The target is a DUF2513 domain-containing protein from Aliivibrio fischeri.

Target sequence: MKGVTVKREIELVRDILFSIEKTDDIKSINTYPLDIVNKHVDLLIEGGFVIKNNYGFDSVFLIDYRLTWNGHEFLDAIRQNEVWSTIKTEFKDASISTIFKVGKELVEGITKKKLEKYIGFES

The starting binder is a nanobody, numbered here sequentially along its chain: DVQLVESGGGLVQPGGSLRLSCAASGDISRFRVMGWYRQAPGKQRELVATILKTGNTGYADSVKGRFTISRDNAKNTVYLQMNSLRPEDTAVYYCNAIRVYYYRPDEQYWGQGTLVTVSS

Computed backbone of the complex, before any changes:
């Protein structure tokens, strides 16, 4: 089930970004094994979208998360249904950094179309 | 500027209970981390319990199962429920809070402490 597995991983990226924006945590994500969730969080940290903070000491681990500026921009792009649909169908195998770049470009294109309609340009 | 004021300390027999309160002069929902530290005479200050904005908690091994940290955002107060107290829990207990920023150094706030004495 190759296509289903790729879609779930992309949907996991979106779920992680939403969860961190809303709760500063990833605990609400129970649709994937924890090790898979953690691997995706690590990729988002490496890409500069998420910061993980550790407030623990000695044997105590106490962790929260926050989005960086790029993390917020990434989420803002993919929360738009047109952008998300395109990414899922045409960029499903691309890297997270490529999906981010594509998402920003798609948002720009949609914005241009909406502006043209609003100010009365003929299509 | 936020001020933290601890209360609820006192003298208690071994096995007894106390509830410490840390009242803040401002909105505690802005602190990512709050916690309780303690310092016994001649010892280093040690972290006892921590609560995150997320609600997640952590406890030193020496107090696990006996102490519970909680917070009430509406009252701007953090609590430490201390049960099954032992003579080794005798210390001055300090409330601590940390506000984390994107572009600035973190701000850390301390209370002045409340004395807990566990003795026969």
């Amino acid at each position: 089930m190759k296509g289903v597995t790729v879609k779930r991983e992309i949907e996991l990226v979106r779920d992680i970004l939403f969860s961190i924006e809303k709760t500063d945590d990833i605990k609400s994500i129970n649709t994937y094994p924890l090790d898979i969730v953690n691997k995706h969080v690590d990729l988002l940290i490496e890409g500069g979208f998420v910061i993980k903070n550790n407030y623990g000491f000695d044997s105590v681990f106490l962790i929260d998360y926050r989005l960086t500026w790029n993390g917020h921009e990434f989420l803002d792009a993919i929360r738009q249904n047109e952008v998300w649909s395109t990414i899922k169908t045409e960029f499903k195998d691309a890297s997270i950094s490529t999906i981010f770049k594509v998402g920003k470009e798609l948002v720009e294109g949609i914005t241009k179309k909406k502006l043209e309609k609003y100010i009365g340009f003929e299509s | 500027d936020v001020q933290l004021v601890e209360s609820g300390g006192g003298l208690v027999q071994p096995g007894g209970s106390l509830r410490l309160s840390c009242a803040a002069s401002g909105d505690i929902s802005r602190f990512r981390v709050m916690g309780w530290y303690r310092q016994a005479p001649g010892k280093q200050r040690e972290l006892v319990a921590t609560i995150l904005k997320t609600g997640n908690t952590g406890y030193a091994d020496s107090v696990k199962g006996r102490f519970t940290i909680s917070r009430d955002n509406a009252k701007n107060t953090v609590y430490l429920q201390m049960n099954s107290l032992r003579p080794e829990d005798t210390a001055v207990y300090y409330c601590n809070a940390i506000r984390v920023y994107y572009y600035r150094p973190d701000e850390q706030y301390w209370g002045q402490g409340t004395l807990v004495t566990v003795s026969s």

All structures and binding outcomes described here are computed predictions, not measurements.

The first step makes two edits to the starting design, V33K and Y103D. V33 sits in CDR1, the first of the binder's three variable loops, and packs against the target's loop residue Y55. Y103, in CDR3, packs against W69 in a target helix. Against the working design, the pair likely loses on binding, and by a wide margin. The model gives no dependable placement for K33 or D103, so no new contacts can be read. Both edits put a charge where an uncharged side chain had packed on an aromatic one, which may be the problem, but the step cannot divide the loss between them. The working design remains the starting sequence.

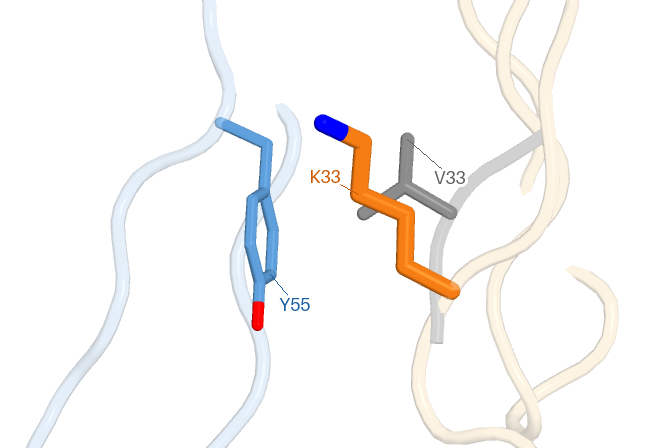
Close-up of V33K, with the old side chain in gray, the new one in orange and the target's Y55 in blue. Here and below, any dashes link polar atoms that lie close in one sampled model; the description keeps to bonds found in a majority of the models.

The next step is T54N, in CDR2. T54 packs against D24, an acidic residue in a target loop. The T54N variant's affinity for the target is estimated to be close to that of the working design. N54 is modelled hydrogen-bonding to the backbone of D24 and I63 and packing against D24, D25 and D64. Nearby, L52 gains packing on D64 and N56 gains a hydrogen bond to the backbone of I63, while D61 loses its hydrogen bond to S59 and Y103 its packing on W69. These gains and losses may roughly cancel. The edit is not carried forward.

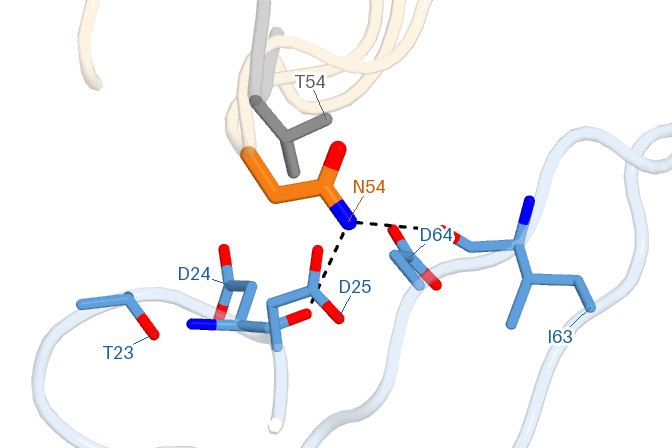
Close-up of T54N with the target's T23, D24, D25, I63 and D64.

Position 33 returns with V33F. In the working design the residue is still valine, packed against the target's Y55. Now, when it comes to V33F, binding to the target is predicted to get worse. The modelled position of F33 is too uncertain to supply contacts. Phenylalanine is as nonpolar as valine but much larger, so a lack of room beside Y55 is a plausible reason. V33 stays.

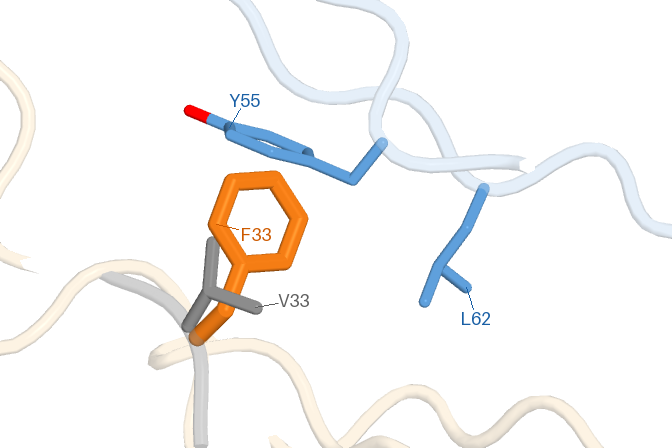
Close-up of V33F, laid onto the earlier design's pose, with the target's Y55 and L62.

R32Y changes the neighboring CDR1 residue. R32 forms salt bridges with the target's D24 and D64 and hydrogen-bonds to the backbone of Y65, tying a loop to a strand. Introducing R32Y is predicted to lower binding to the target by a large amount. Y32 has no reliably modelled contacts. Tyrosine is polar but carries no positive charge, so the loss of the salt bridges to the two aspartates probably accounts for much of the drop. The working design keeps R32.

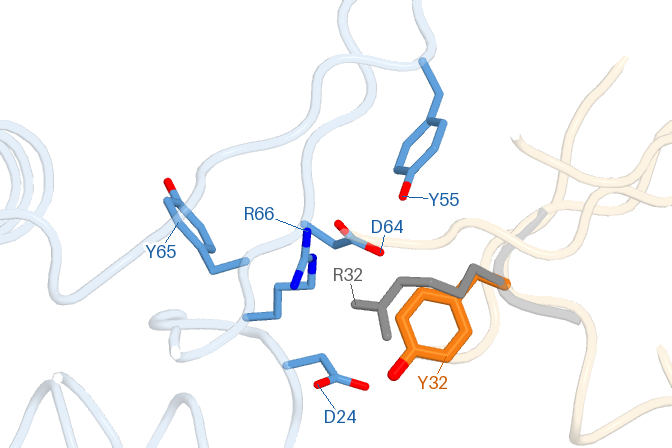
Close-up of R32Y, laid onto the earlier design's pose, with the target's D24, Y55, D64, Y65 and R66.

V100R moves to CDR3. V100 lies at the edge of the contact area, only grazing the target's Y55. The log entry for V100R against the working design reads: predicted much worse. The model does not settle on a trustworthy arrangement for R100. Arginine is far longer than valine and charged, and either property may disturb the fit here; this edit alone cannot say which. V100 is retained.

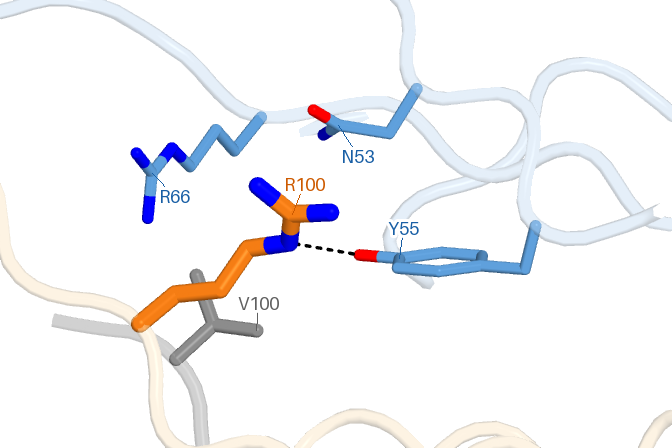
Close-up of V100R with the target's N53, Y55 and R66.

Y102L is also in CDR3. Y102 packs against R66, on a target strand, and hydrogen-bonds to H72, in a helix. Against the working design, Y102L likely loses on binding, again heavily. No contact of L102 is modelled with confidence. Leucine has no polar group in its side chain and so cannot replace the hydrogen bond to H72, which may contribute to the loss. Y102 stays in place.

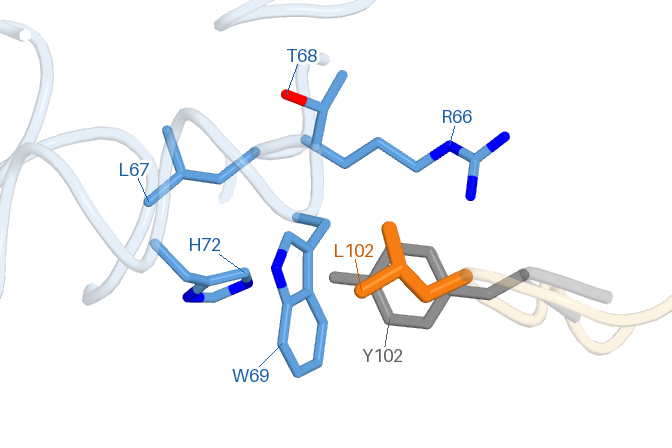
Close-up of Y102L with the target's R66, L67, T68, W69 and H72.

V100Y puts an aromatic side chain at the position where valine grazes the target's Y55. The V100Y variant's affinity for the target is estimated to be much lower than that of the working design. Y100, too, lacks a dependable modelled placement. Tyrosine is uncharged, so charge cannot be the general explanation at this position. Size is the simpler inference, since arginine and tyrosine are both much bulkier than valine. The working design is unchanged.

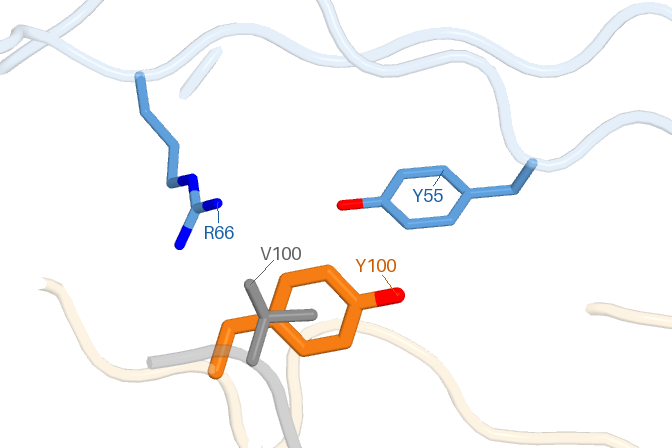
Close-up of V100Y with the target's Y55 and R66.

Y102N replaces the tyrosine that packs on the target's R66 and hydrogen-bonds to H72. Now, when it comes to Y102N, binding to the target is predicted to stay about where it was. N102 forms a hydrogen bond to R66, while the tyrosine's packing and its bond to H72 are gone. Unlike leucine, asparagine keeps a polar group at this position, and its new bond may compensate for what is lost. The edit is not adopted, and Y102 remains.

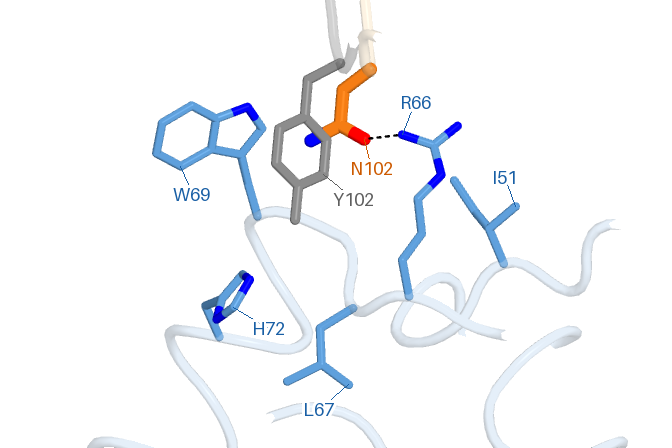
Close-up of Y102N with the target's I51, R66, L67, W69 and H72.

The next step joins T54N to a second CDR2 edit, T57I. T54 packs against the target's D24, and T57 just reaches L62, a loop residue. Introducing T54N and T57I together is predicted to raise binding to the target. N54 hydrogen-bonds to the backbone of D24 and I63 and packs on D24; L52 gains packing on D64, and N56 a hydrogen bond to the backbone of I63. I57 touches L62 as lightly as the threonine did. T54N alone came out about even, so the gain may depend on T57I or on the combination, but the contacts do not show how. Both edits are carried forward, and the working design now has N54 and I57.

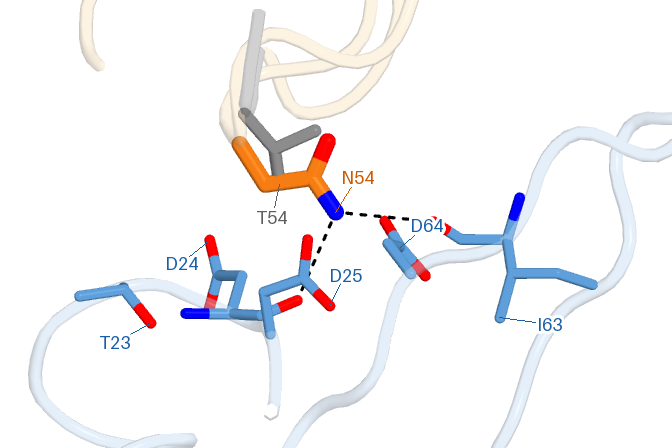
Close-up of T54N with the target's T23, D24, D25, I63 and D64.

N54R and Y103H come together. N54 makes the backbone hydrogen bonds to D24 and I63 and the packing on D24 just described, while Y103 packs against the target's W69. The log entry for N54R with Y103H against the working design reads: predicted much worse. Neither R54 nor H103 is placed with confidence. Arginine's charge is opposite to that of the nearby aspartates, so charge at position 54 offers no ready explanation, and the separate effects remain unknown. Neither edit is kept.

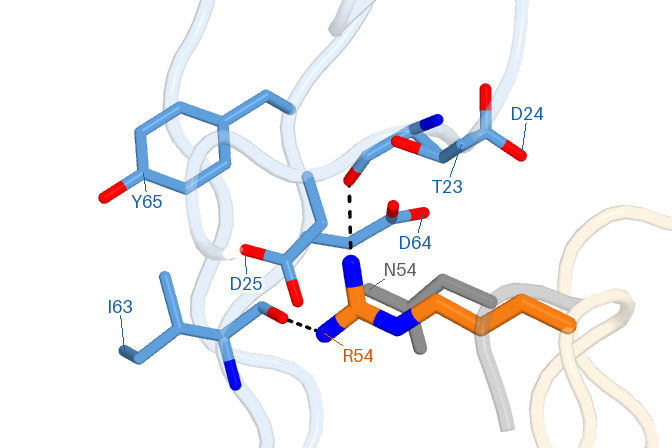
Close-up of N54R with the target's T23, D24, D25, I63, D64 and Y65.

N56L is a single CDR2 edit. N56 hydrogen-bonds to the side chains of D25 and K27, in a target loop, and to the backbone of I63. Against the working design, N56L likely loses on binding, by a wide margin. L56 packs against L62 instead. Leucine's side chain cannot hydrogen-bond, and the new nonpolar contact evidently does not make up for the polar ones in this prediction. The working design keeps N56.

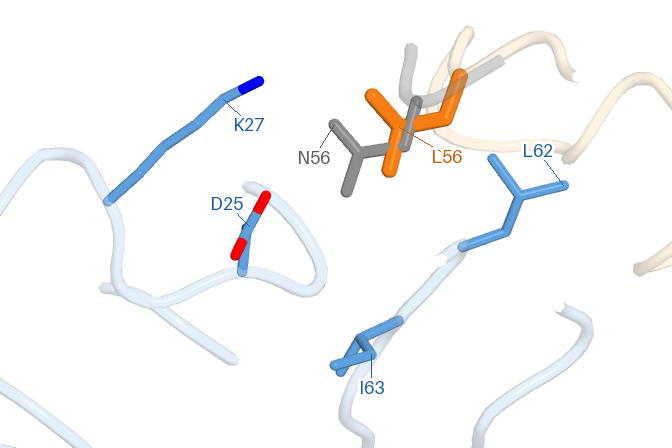
Close-up of N56L with the target's D25, K27, L62 and I63.

Y102H returns to CDR3. In the current working design, Y102 hydrogen-bonds to H72 and to the backbone of L67. The Y102H variant's affinity for the target is estimated to be lower than that of the working design. H102 hydrogen-bonds to R66 instead. Asparagine made the same kind of bond in the earlier background and came out about even, so this contact does not explain the difference. Y102 is retained.

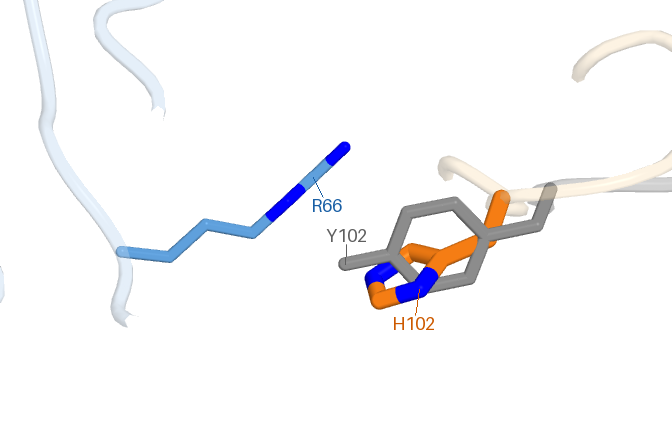
Close-up of Y102H, with the old binder laid onto the new pose, and the target's R66.

L52F and Y103E are paired next. L52, in CDR2, packs against the target's Y55, L62 and D64; Y103 packs against W69. Now, when it comes to L52F with Y103E, binding to the target is predicted to get much worse. F52 and E103 both lack trustworthy modelled contacts. The larger ring at 52 and the negative charge at 103 are each possible causes, and the pair does not separate them. The working design keeps L52 and Y103.

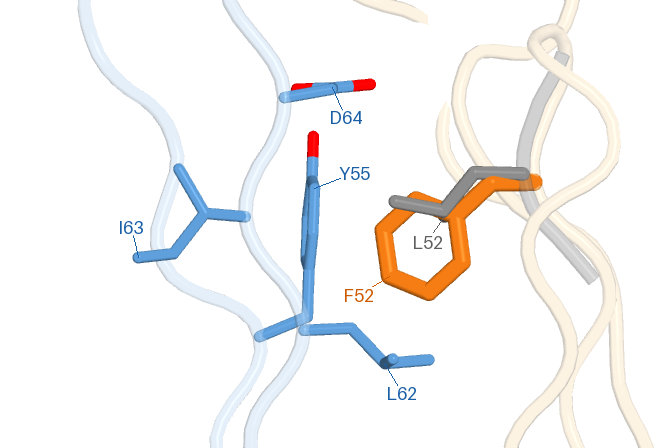
Close-up of L52F with the target's Y55, L62, I63 and D64.

N54G comes with Y103F. N54 hydrogen-bonds to the backbone of D24 and I63 and packs on D24, and Y103 packs against W69. Introducing both edits is predicted to lower binding to the target. G54 only brushes T23 and D24, whereas F103 still packs on W69. Glycine has no side chain with which to make asparagine's hydrogen bonds, a likely contributor, though a share from Y103F cannot be excluded. Neither edit is carried forward.

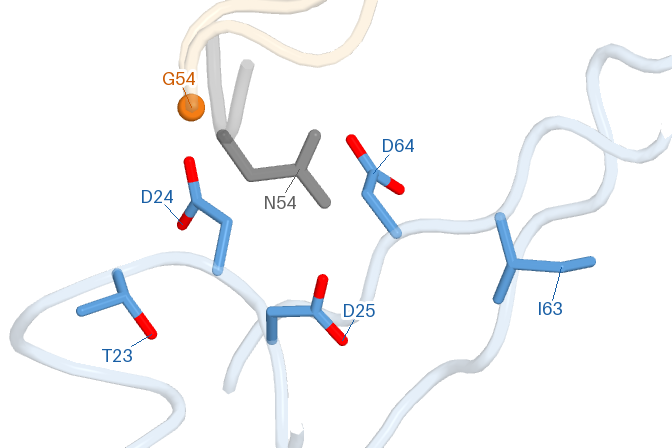
Close-up of N54G with the target's T23, D24, D25, I63 and D64.

R32L replaces the CDR1 arginine that forms salt bridges with D24 and D64, hydrogen-bonds to the backbone of Y65 and packs on the target's R66 despite their like charges. The log entry for R32L against the working design reads: predicted much worse. L32 cannot be placed reliably. Like tyrosine before it, leucine has no positive charge to pair with the aspartates, which is the likeliest reason for the drop. R32 stays.

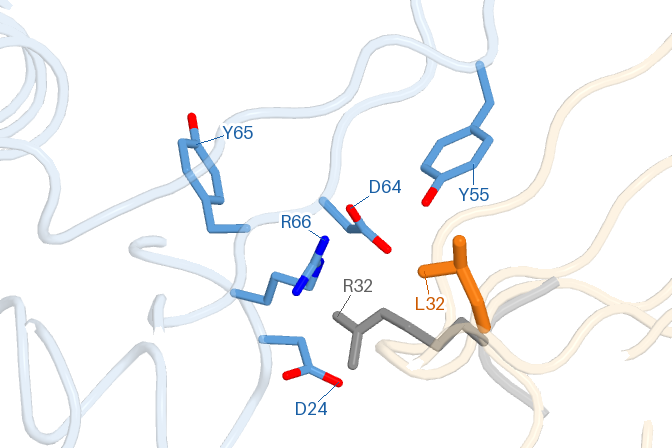
Close-up of R32L, laid onto the earlier design's pose, with the target's D24, Y55, D64, Y65 and R66.

G58M is in CDR2, where G58 lies lightly against F57, V60 and L62 in a target loop. Against the working design, G58M likely loses on binding, and the predicted loss is large. M58 has no well-defined modelled position. Methionine adds a long side chain where glycine has none, so crowding against this loop is a reasonable inference. The working design keeps G58.

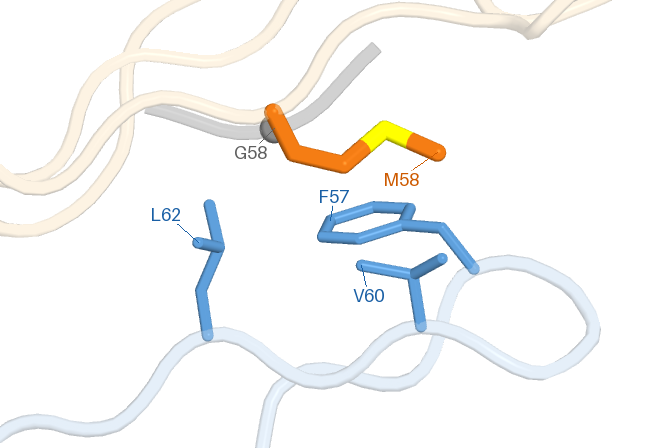
Close-up of G58M with the target's F57, V60 and L62.

T50R is another CDR2 edit. T50 packs against the target's L62. The T50R variant's affinity for the target is estimated to be higher than that of the working design. R50 packs on both F57 and L62 and hydrogen-bonds to the backbone of Y55. Nearby, L52 exchanges its packing on D64 for packing on I63. The longer, polar side chain probably helps by reaching more of the loop while adding a hydrogen bond. T50R is carried forward, joining N54 and I57.

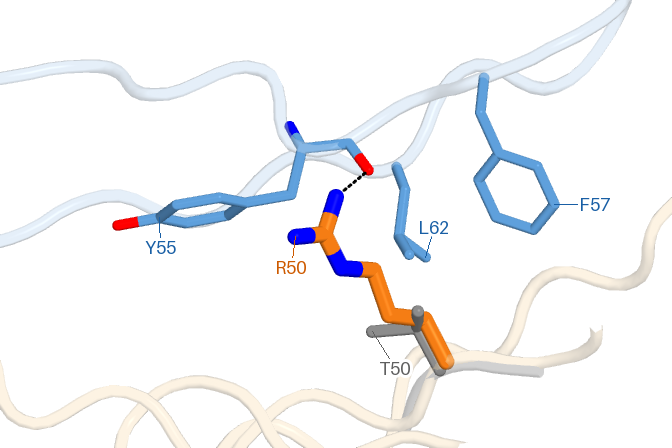
Close-up of T50R with the target's Y55, F57 and L62.

L52F now stands alone, in this updated design. L52 packs against the target's Y55, L62 and I63. Now, when it comes to L52F, binding to the target is predicted to get much worse. The model offers no secure contacts for F52. Both residues are nonpolar, so the larger size of phenylalanine is the likelier difficulty. L52 remains.

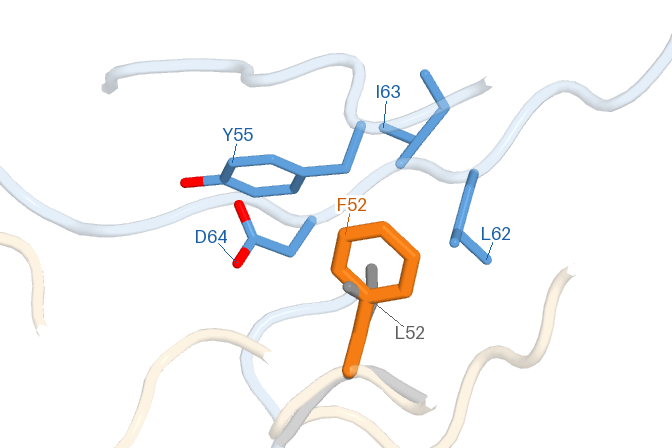
Close-up of L52F, laid onto the earlier design's pose, with the target's Y55, L62, I63 and D64.

That was the last step. The best design overall carries T50R, T54N and T57I, and its affinity is predicted to be far higher than that of the starting design, with a confidently modelled interface.

Final binder sequence: DVQLVESGGGLVQPGGSLRLSCAASGDISRFRVMGWYRQAPGKQRELVARILKNGNIGYADSVKGRFTISRDNAKNTVYLQMNSLRPEDTAVYYCNAIRVYYYRPDEQYWGQGTLVTVSS

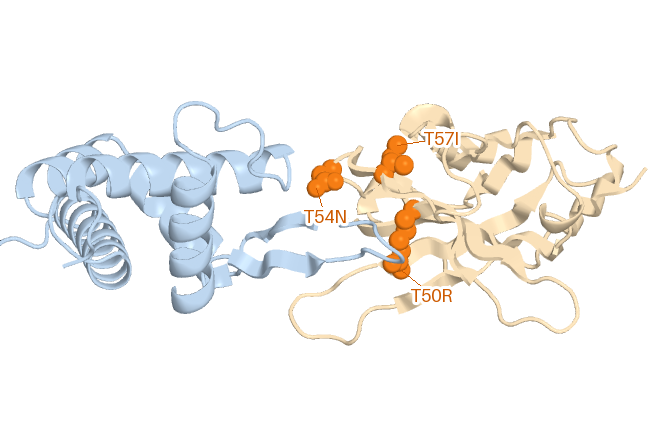
The whole final complex, with the target in pale blue, the binder in pale orange and the side chains that differ from the start shown as orange spheres.

For this target, the predictions favor a binder that meets the acidic patch around D24 and D64 with a positive charge. R32 fills that role, and both uncharged replacements are predicted to cost much of the binding. Beside it, N56 should stay polar to hydrogen-bond with D25, K27 and the backbone of I63; leucine fares much worse there. Asparagine at 54 suits the same region, but its benefit appears only together with T57I, and the losses with arginine or glycine at 54 are blurred by simultaneous edits at 103.

Around Y55, F57 and L62, the predictions favor compact nonpolar side chains at 33 and 52, where phenylalanine is disfavored, and arginine at 50, which combines packing with a hydrogen bond. Large side chains are best avoided at 58, where methionine does badly, and at 100, where arginine and tyrosine both do.

Near R66, W69 and H72, Y102 is the safest choice: leucine is predicted to be much worse and histidine worse, while asparagine is about equal, though only in the starting background. Y103 packs on W69 and is worth keeping, but this advice is tentative, because every replacement there came with another edit.